Client: The target is the copper resistance protein CopZ from Sphingomonadaceae.

Target sequence: MIRTLNLVVAGLTLALLAGCQPPAQLLVEKAYVQLSPVKDSPSVLYFTVRGGPKDTVLRSISSPSILRLEMHETVEENGMSMMRPLASAPVPTRGKVEFEPGGKHVMVWGVDPGAQKKGSAEFVFSFSTGEKIVADAAIRAIKPGGEAAGGMAH

Starting minibinder: MKLSEKTKEYFEEQPEMLNMLMQKFIELGDYDKAIEEVLKKFPISEEEYEYFKEDKESAIKYLEELAKQ

This is the structural model for those sequences.
Amino acid sequence: MIRTLNLVVAGLTLALLAGCQPPAQLLVEKAYVQLSPVKDSPSVLYFTVRGGPKDTVLRSISSPSILRLEMHETVEENGMSMMRPLASAPVPTRGKVEFEPGGKHVMVWGVDPGAQKKGSAEFVFSFSTGEKIVADAAIRAIKPGGEAAGGMAH
Amino acid sequence: MKLSEKTKEYFEEQPEMLNMLMQKFIELGDYDKAIEEVLKKFPISEEEYEYFKEDKESAIKYLEELAKQ
């Protein structure tokens, strides 16, 4: 009687809580281009991918503001840090894949001067499961010595 | 004064590492501090690092020349 009614209410409450979890979404976040301080050296794109409801693979990246892009990964080889081409990057469901200094990264050539003046560039991330994610990347310039007010590394 | 051919070839094949080294050199104004920061992200064995230490003064001139461009 009373206990059976409480069980039904508790069961509905539990189901509602389970159903309120946000769905996993495939996302690209924290994207930025570090401009090369060296003439004729490529700049580098970094970002984070958060996996969605199923496994996928980052296959390619493009931008109307960039002439050429290549994915790479830094690995240790014979006691040295070495870059190797990365054809694709697996993204597990609900996983997190970092493209960060010393790891996975994207070499970029020909960053449009207009994008540099604007301070950002748009990138399209294409996945094996058919998704295309558009993200803006901030463009970070090199500030020659003495940027004391902006020196957050201290 | 010139970089050794081994050191030059290594930098030319590692644009991300070279770019970070240049960035840190500009920011810190000190090669030893710059290379220390770079090695946190791009570790090199102690054995291999000894080759780079012999090139230090040439490496500084190399970075200074690149910064003028």
């Amino acid at each position: 009687m009373i206990r059976t009614l409480n069980l039904v209410v508790a069961g509905l409450t539990l189901a509602l809580l389970a159903g309120c979890q946000p769905p996993a979404q495939l996302l690209v976040e924290k994207a930025y281009v570090q401009l090369s301080p060296v003439k004729d050296s490529p700049s580098v794109l970094y970002f984070t991918v958060r996996g969605g409801p199923k496994d996928t693979v980052l296959r390619s990246i493009s931008s109307p503001s960039i002439l050429r892009l290549e994915m790479h990964e830094t690995v240790e080889e014979n006691g040295m840090s070495m870059m190797r081409p990365l054809a694709s990057a697996p993204v597990p469901t609900r996983g997190k894949v970092e493209f960060e200094p010393g790891g996975k990264h994207v070499m970029v050539w020909g960053v449009d001067p207009g994008a540099q003046k604007k301070g950002s560039a748009e990138f399209v991330f294409s996945f094996s499961t058919g998704e295309k994610i558009v993200a803006d990347a901030a463009i970070r310039a090199i500030k020659p010595g003495g940027e004391a007010a902006g020196g957050m590394a201290h | 004064m010139k970089l050794s051919e081994k050191t030059k070839e290594y930098f030319e094949e590692q644009p991300e590492m070279l770019n970070m080294l240049m960035q840190k050199f500009i920011e810190l104004g000190d090669y030893d501090k710059a290379i220390e920061e770079v090695l946190k992200k791009f570790p090199i064995s102690e054995e291999e690092y000894e080759y780079f230490k012999e090139d230090k003064e040439s490496a500084i001139k190399y970075l200074e020349e690149l910064a003028k461009q």

Consultant: Every structure and outcome here is a computational prediction, with no experimental test behind it.

Client: What do the binder mutations N19L and A67L do in the first round?

Consultant: They are predicted to strengthen binding greatly, and this design becomes the parent. N19, in helix 2, hydrogen-bonds to the target's S36, S41 and P42 backbone. Leucine gives up those bonds to nestle against target Q34, S36, S43 and V44. In helix 5, L67 reaches target P37, where alanine had no lasting contact. Burying more nonpolar surface probably helps, though neither mutation can take sole credit.

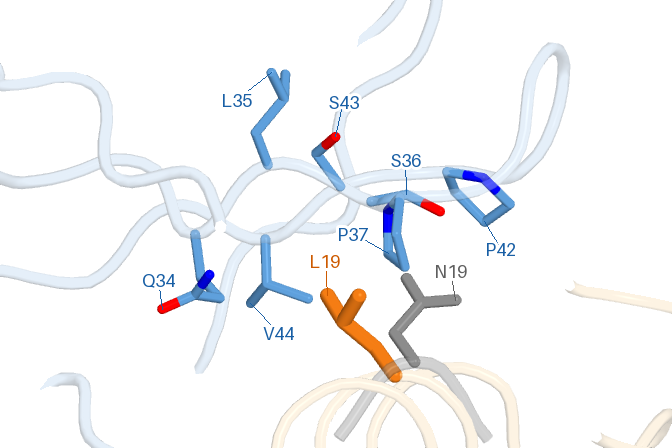
N19L near target Q34, S36, S43 and V44, with the old side chain gray, the new one orange and target residues blue. Dashes in these pictures mark polar contacts in a single prediction; the text follows the consensus of the predictions, so the two can differ.

Client: What about E5K with D55H?

Consultant: Predicted affinity is lower, so the parent stays. Neither position, in helix 1 and a loop respectively, keeps contact with the target before or after. Both mutations remove negative charge, but the contacts do not explain the decline.

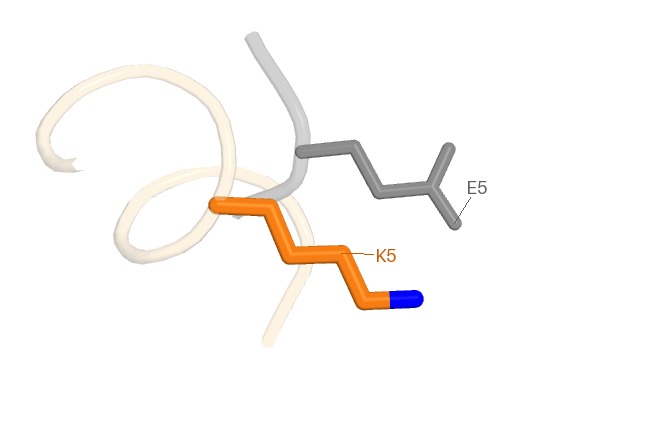
E5K, with no target residue close enough to show.

Client: And E13K on its own?

Consultant: It is expected to enhance affinity and is carried forward. E13, in helix 1, has no regular target contact, and lysine only grazes target M83. However, the binder's neighboring Q14 gains a hydrogen bond to target T74 and contact with M83, so the benefit may be indirect.

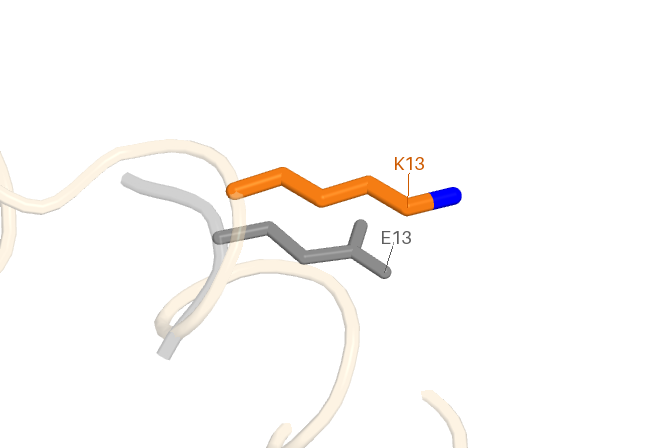
E13K, with no target residue near enough to be drawn.

Client: How does M17I with I26V fare?

Consultant: The pair is predicted to weaken binding and is dropped. Both lie in helix 2, where position 17 stays off the target either way. The shorter V26 retains target I142 and P144 but loses P37, and binder Q14 gives up its new contacts. Either mutation could be responsible.

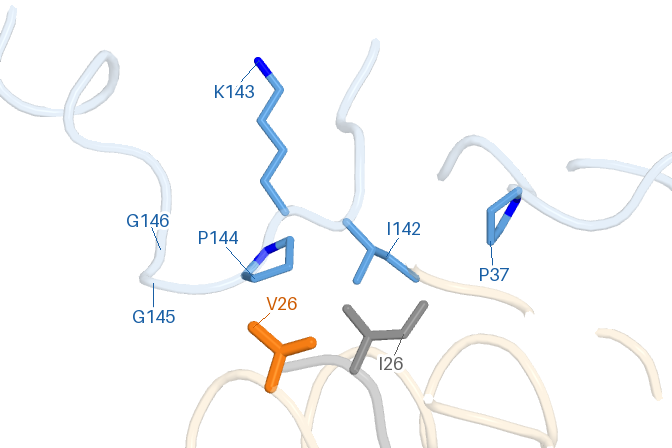
I26V beside target P37, I142 and P144.

Client: What happens with E27Q and I44T?

Consultant: Predicted affinity is much lower, and neither is kept. Position 27, in helix 2, loses a faint contact with target I142. The loop residue I44 brushes target E76, G79, M80 and S81, while threonine brushes only E76. Next door, binder S45 loses its backbone hydrogen bond with target G79, so the smaller, more polar side chain may unsettle this loop.

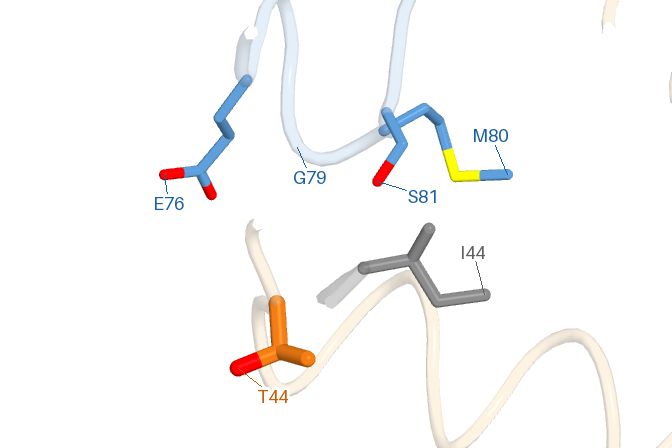
I44T with target E76, G79, M80 and S81.

Client: What comes of K24L plus F42L?

Consultant: They are expected to reduce affinity sharply and are discarded, though the model cannot place this binder reliably. In the parent, K24 in helix 2 makes no lasting target contact, while the loop residue F42 rests against target T74 and G102. Losing that ring is a plausible cause, but the new contacts are unknown.

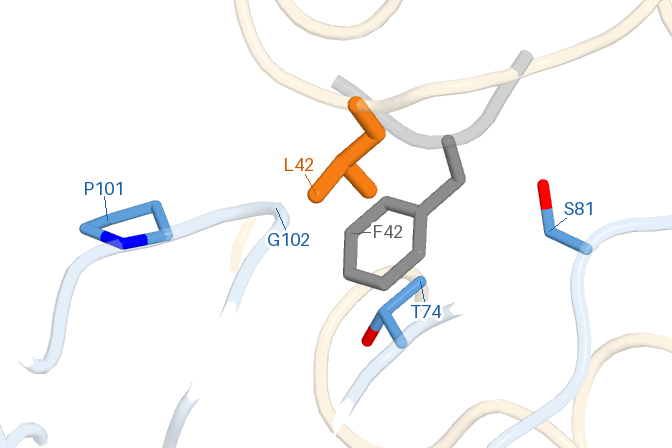
F42L near target T74, S81, P101 and G102.

Client: And M20F together with I26V?

Consultant: This combination is predicted to strengthen binding and becomes the parent. In helix 2, F20 takes over methionine's contact with target P101, and aromatic rings often stack well on proline. V26 trades target P37 for K143, keeping I142 and P144. Binder P15 also gains target P42, and binder E16 gains V44 and Y46. Since I26V lost when paired with M17I, F20 may be the useful mutation, but neither appears alone.

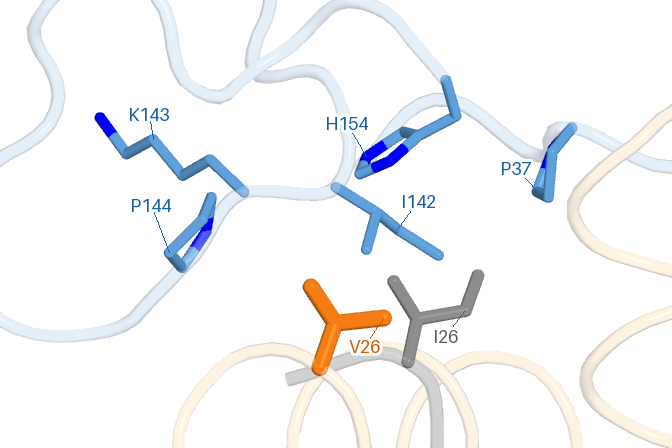
I26V among target P37, I142, K143 and P144.

Client: What does E27S with F42L give?

Consultant: Predicted affinity falls steeply, leaving the parent in place. E27 now lies against target G145 and shares a backbone hydrogen bond with it, and serine keeps neither contact. F42 covers target P101 and G102, but leucine reaches only G102, perhaps because it lacks the broad, flat ring.

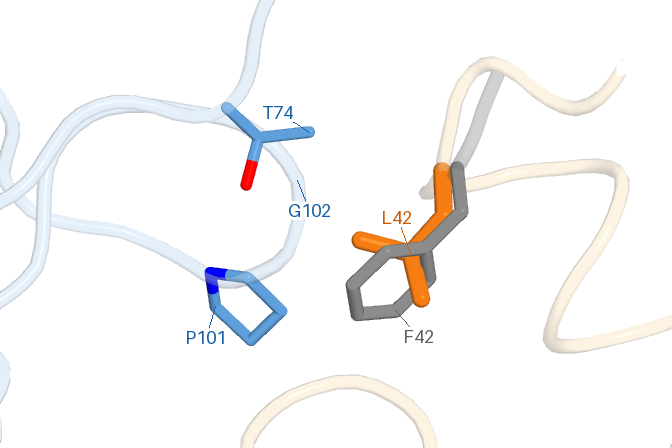
F42L alongside target T74, P101 and G102.

Client: How about L67V?

Consultant: Affinity is expected to stay about the same, so the parent keeps leucine. Valine preserves the contact with target I142 and adds P144, suggesting that either aliphatic side chain fits. The hydrogen bonds from binder Q23 to target K143 and from binder E27 to target G145 disappear, so they may not be essential.

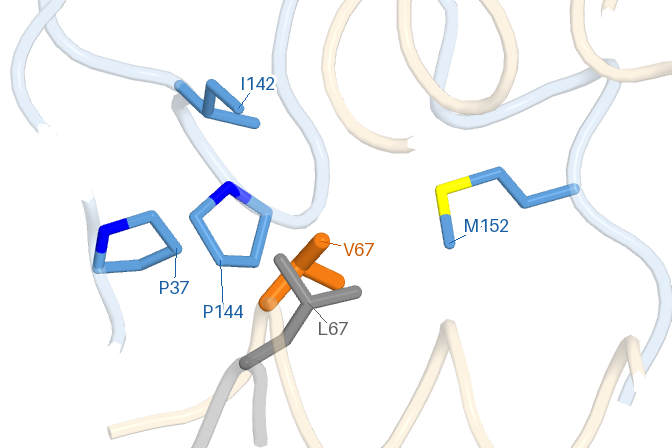
L67V near target P37, I142 and P144.

Client: What is the effect of I44H?

Consultant: It is predicted to weaken binding and is set aside. Isoleucine skims target S81, whereas histidine skims E76 and G79. Such light contacts explain little. As with threonine, a more polar residue may support the binder's loop less well.

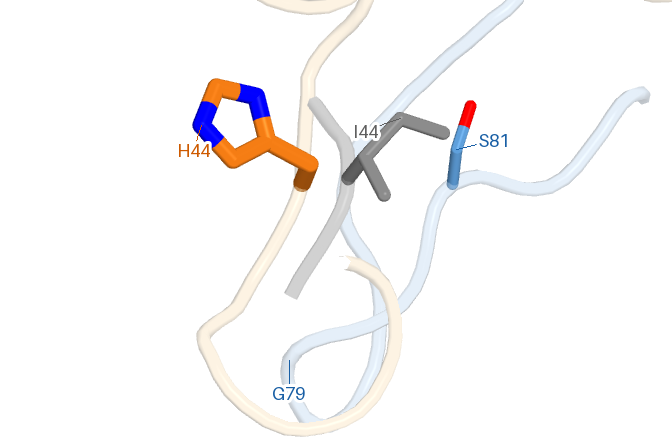
I44H next to target G79 and S81.

Client: And E16K with E48D?

Consultant: Predicted affinity is far lower and the pair is rejected, although the bound arrangement is too uncertain to interpret. In the parent, E16 in helix 2 hydrogen-bonds to target Y46, T74, H105 and the G102 backbone. Lysine's side chain cannot accept hydrogen bonds as a carboxylate does. E48, in helix 4, touches target M80 and bonds to the S81 backbone, which the shorter aspartate might not reach.

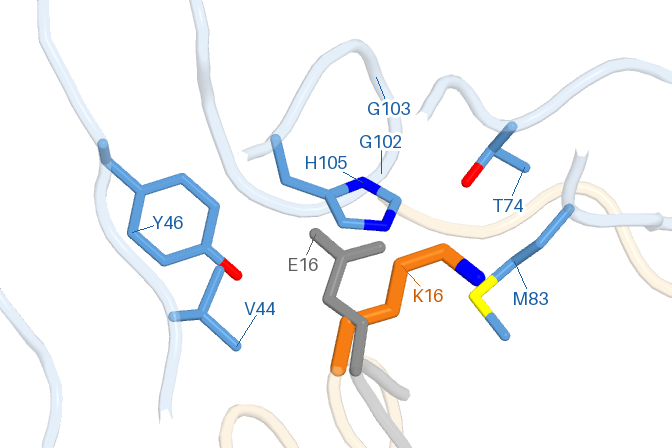
E16K facing target Y46, T74, G102 and H105.

Client: Where do F42V and S45L lead?

Consultant: They are expected to reduce affinity greatly, so the parent stands. V42 touches target S81 and G102 but leaves P101. In the same loop, L45 lies against target G79 and M80, without serine's hydrogen bond to the G79 backbone. Binder E16 also loses its bonds to target T74 and H105, suggesting that the disturbance spreads.

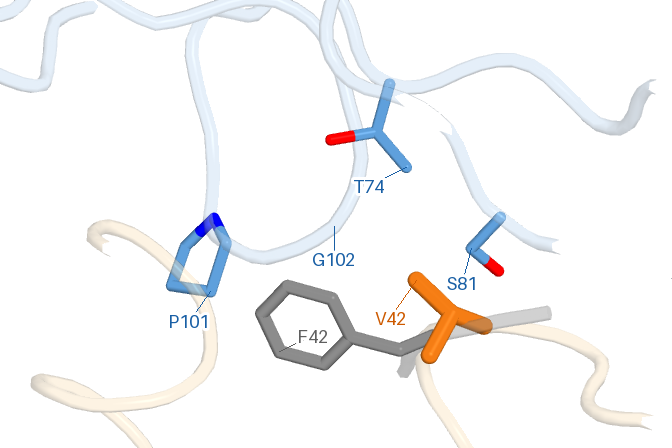
F42V with target T74, S81, P101 and G102.

Client: What does L66Y do?

Consultant: Tyrosine here is predicted to weaken binding severely and is not adopted. Both residues meet target V38 from helix 5, but binder Q23 and V26 lose their contacts with target K143, and binder E27 its bond to G145. The bulky ring may shift how the helices sit.

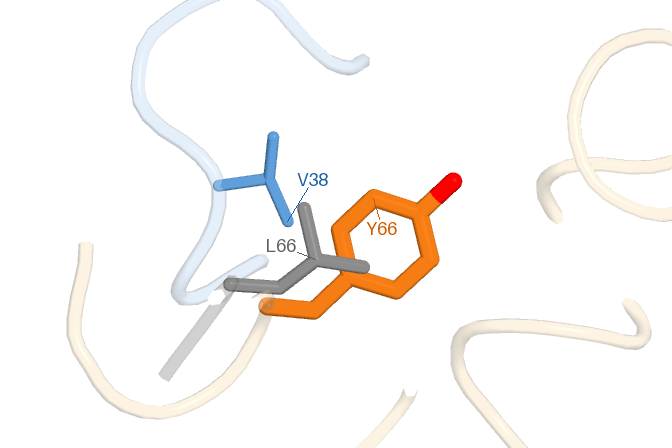
L66Y beside target V38.

Client: And L66H?

Consultant: Predicted affinity is lower, though less drastically than with tyrosine, and leucine stays. Histidine also meets target V38, while binder Q23 and V26 again lose target K143, and V26 loses P144 too. An aliphatic side chain seems to suit this spot beside valine better than either polar ring.

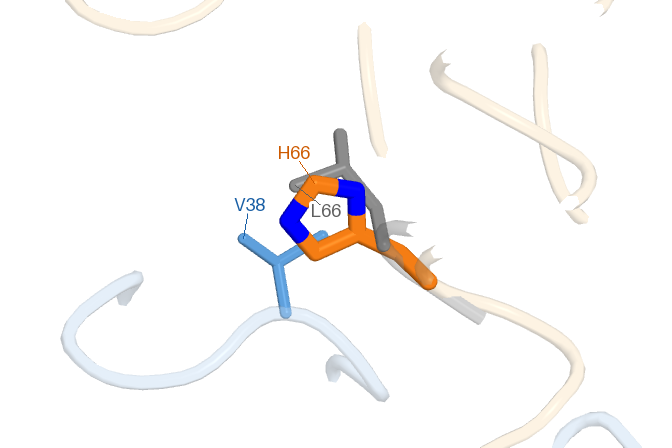
L66H beside target V38.

Client: How do P15E and F42M turn out?

Consultant: A large drop in affinity is predicted, with no dependable model of the complex, and both are discarded. The parent's P15, in helix 2, sits against target P42, M83 and M107, a nonpolar patch likely to disfavor a charge. Methionine also removes the F42 ring from target P101 and G102. The two effects cannot be separated.

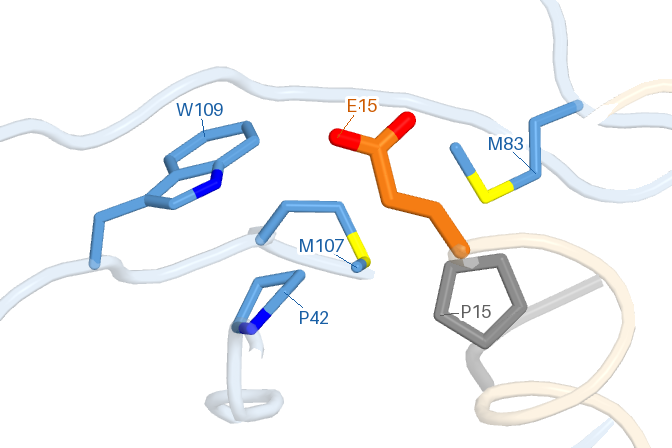
P15E near target P42, M83 and M107.

Client: What about E27H with Q69M?

Consultant: These are expected to reduce affinity, so the parent is unchanged. H27 loses glutamate's contacts with target G145. The binder's terminal Q69 touches target V38 and hydrogen-bonds to the K39 backbone, whereas methionine moves to P144. The new nonpolar contact apparently does not make up for those losses.

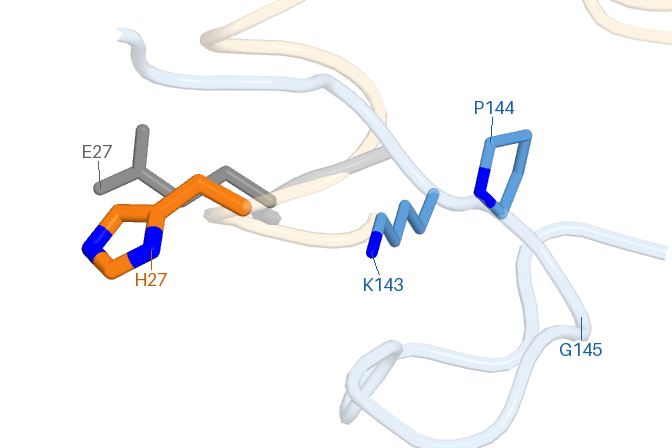
E27H with target K143, P144 and G145.

Client: And E48F with Q69D?

Consultant: Predicted affinity is lower, and the pair is not kept. F48 still touches target M80, but its ring cannot reproduce glutamate's hydrogen bond to S81. D69 loses both target V38 and K39. Each mutation costs a hydrogen bond, so either may contribute.

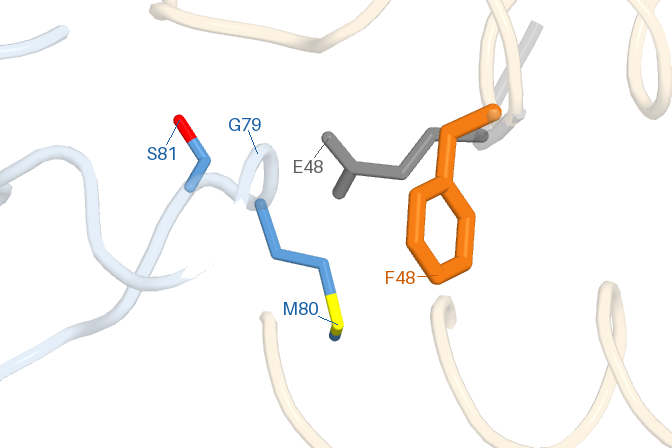
E48F near target G79, M80 and S81.

Client: Which design is best overall?

Consultant: The one from round seven, carrying E13K, N19L, M20F, I26V and A67L. Its predicted affinity is much higher than the starting design's, and its interface is modelled with confidence.

Final sequence: MKLSEKTKEYFEKQPEMLLFLMQKFVELGDYDKAIEEVLKKFPISEEEYEYFKEDKESAIKYLEELLKQ

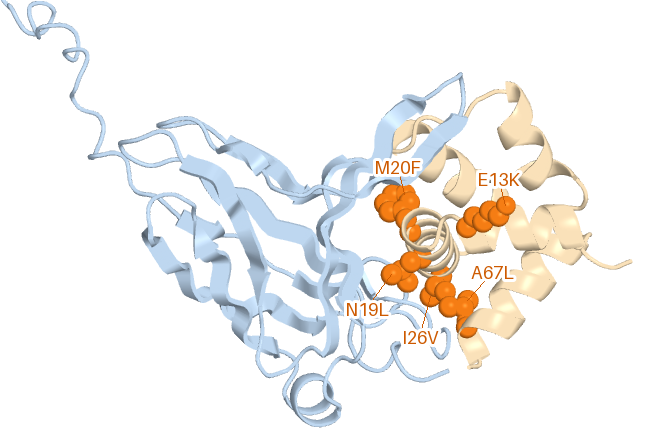
The final complex, with the target pale blue, the binder pale orange and side chains that differ from the start as orange spheres.

Client: What does this target want from a binder?

Consultant: The predictions favor a largely nonpolar helix 2 around one polar anchor, glutamate 16, which bonds to target Y46, T74 and H105. Beside it, they favor proline 15 against target M83 and M107, leucine 19 against Q34 and V44, and phenylalanine 20 on P101. Valine 26 and leucine or valine 67 suit target I142, and lysine is preferred to glutamate at 13.

Along the binder's loop and helix 4, they favor phenylalanine 42 over target P101 and G102, isoleucine 44, and serine 45 and glutamate 48 to bond with the target backbone at G79 and S81. Leucine 66 and glutamine 69 suit target V38.

The clearest things to avoid are tyrosine or histidine at 66 and histidine at 44, each predicted to weaken binding alone. Every design replacing P15, E16, E27, F42, S45, E48 or Q69 also has lower predicted affinity, but those mutations come in pairs, so their individual importance is less certain.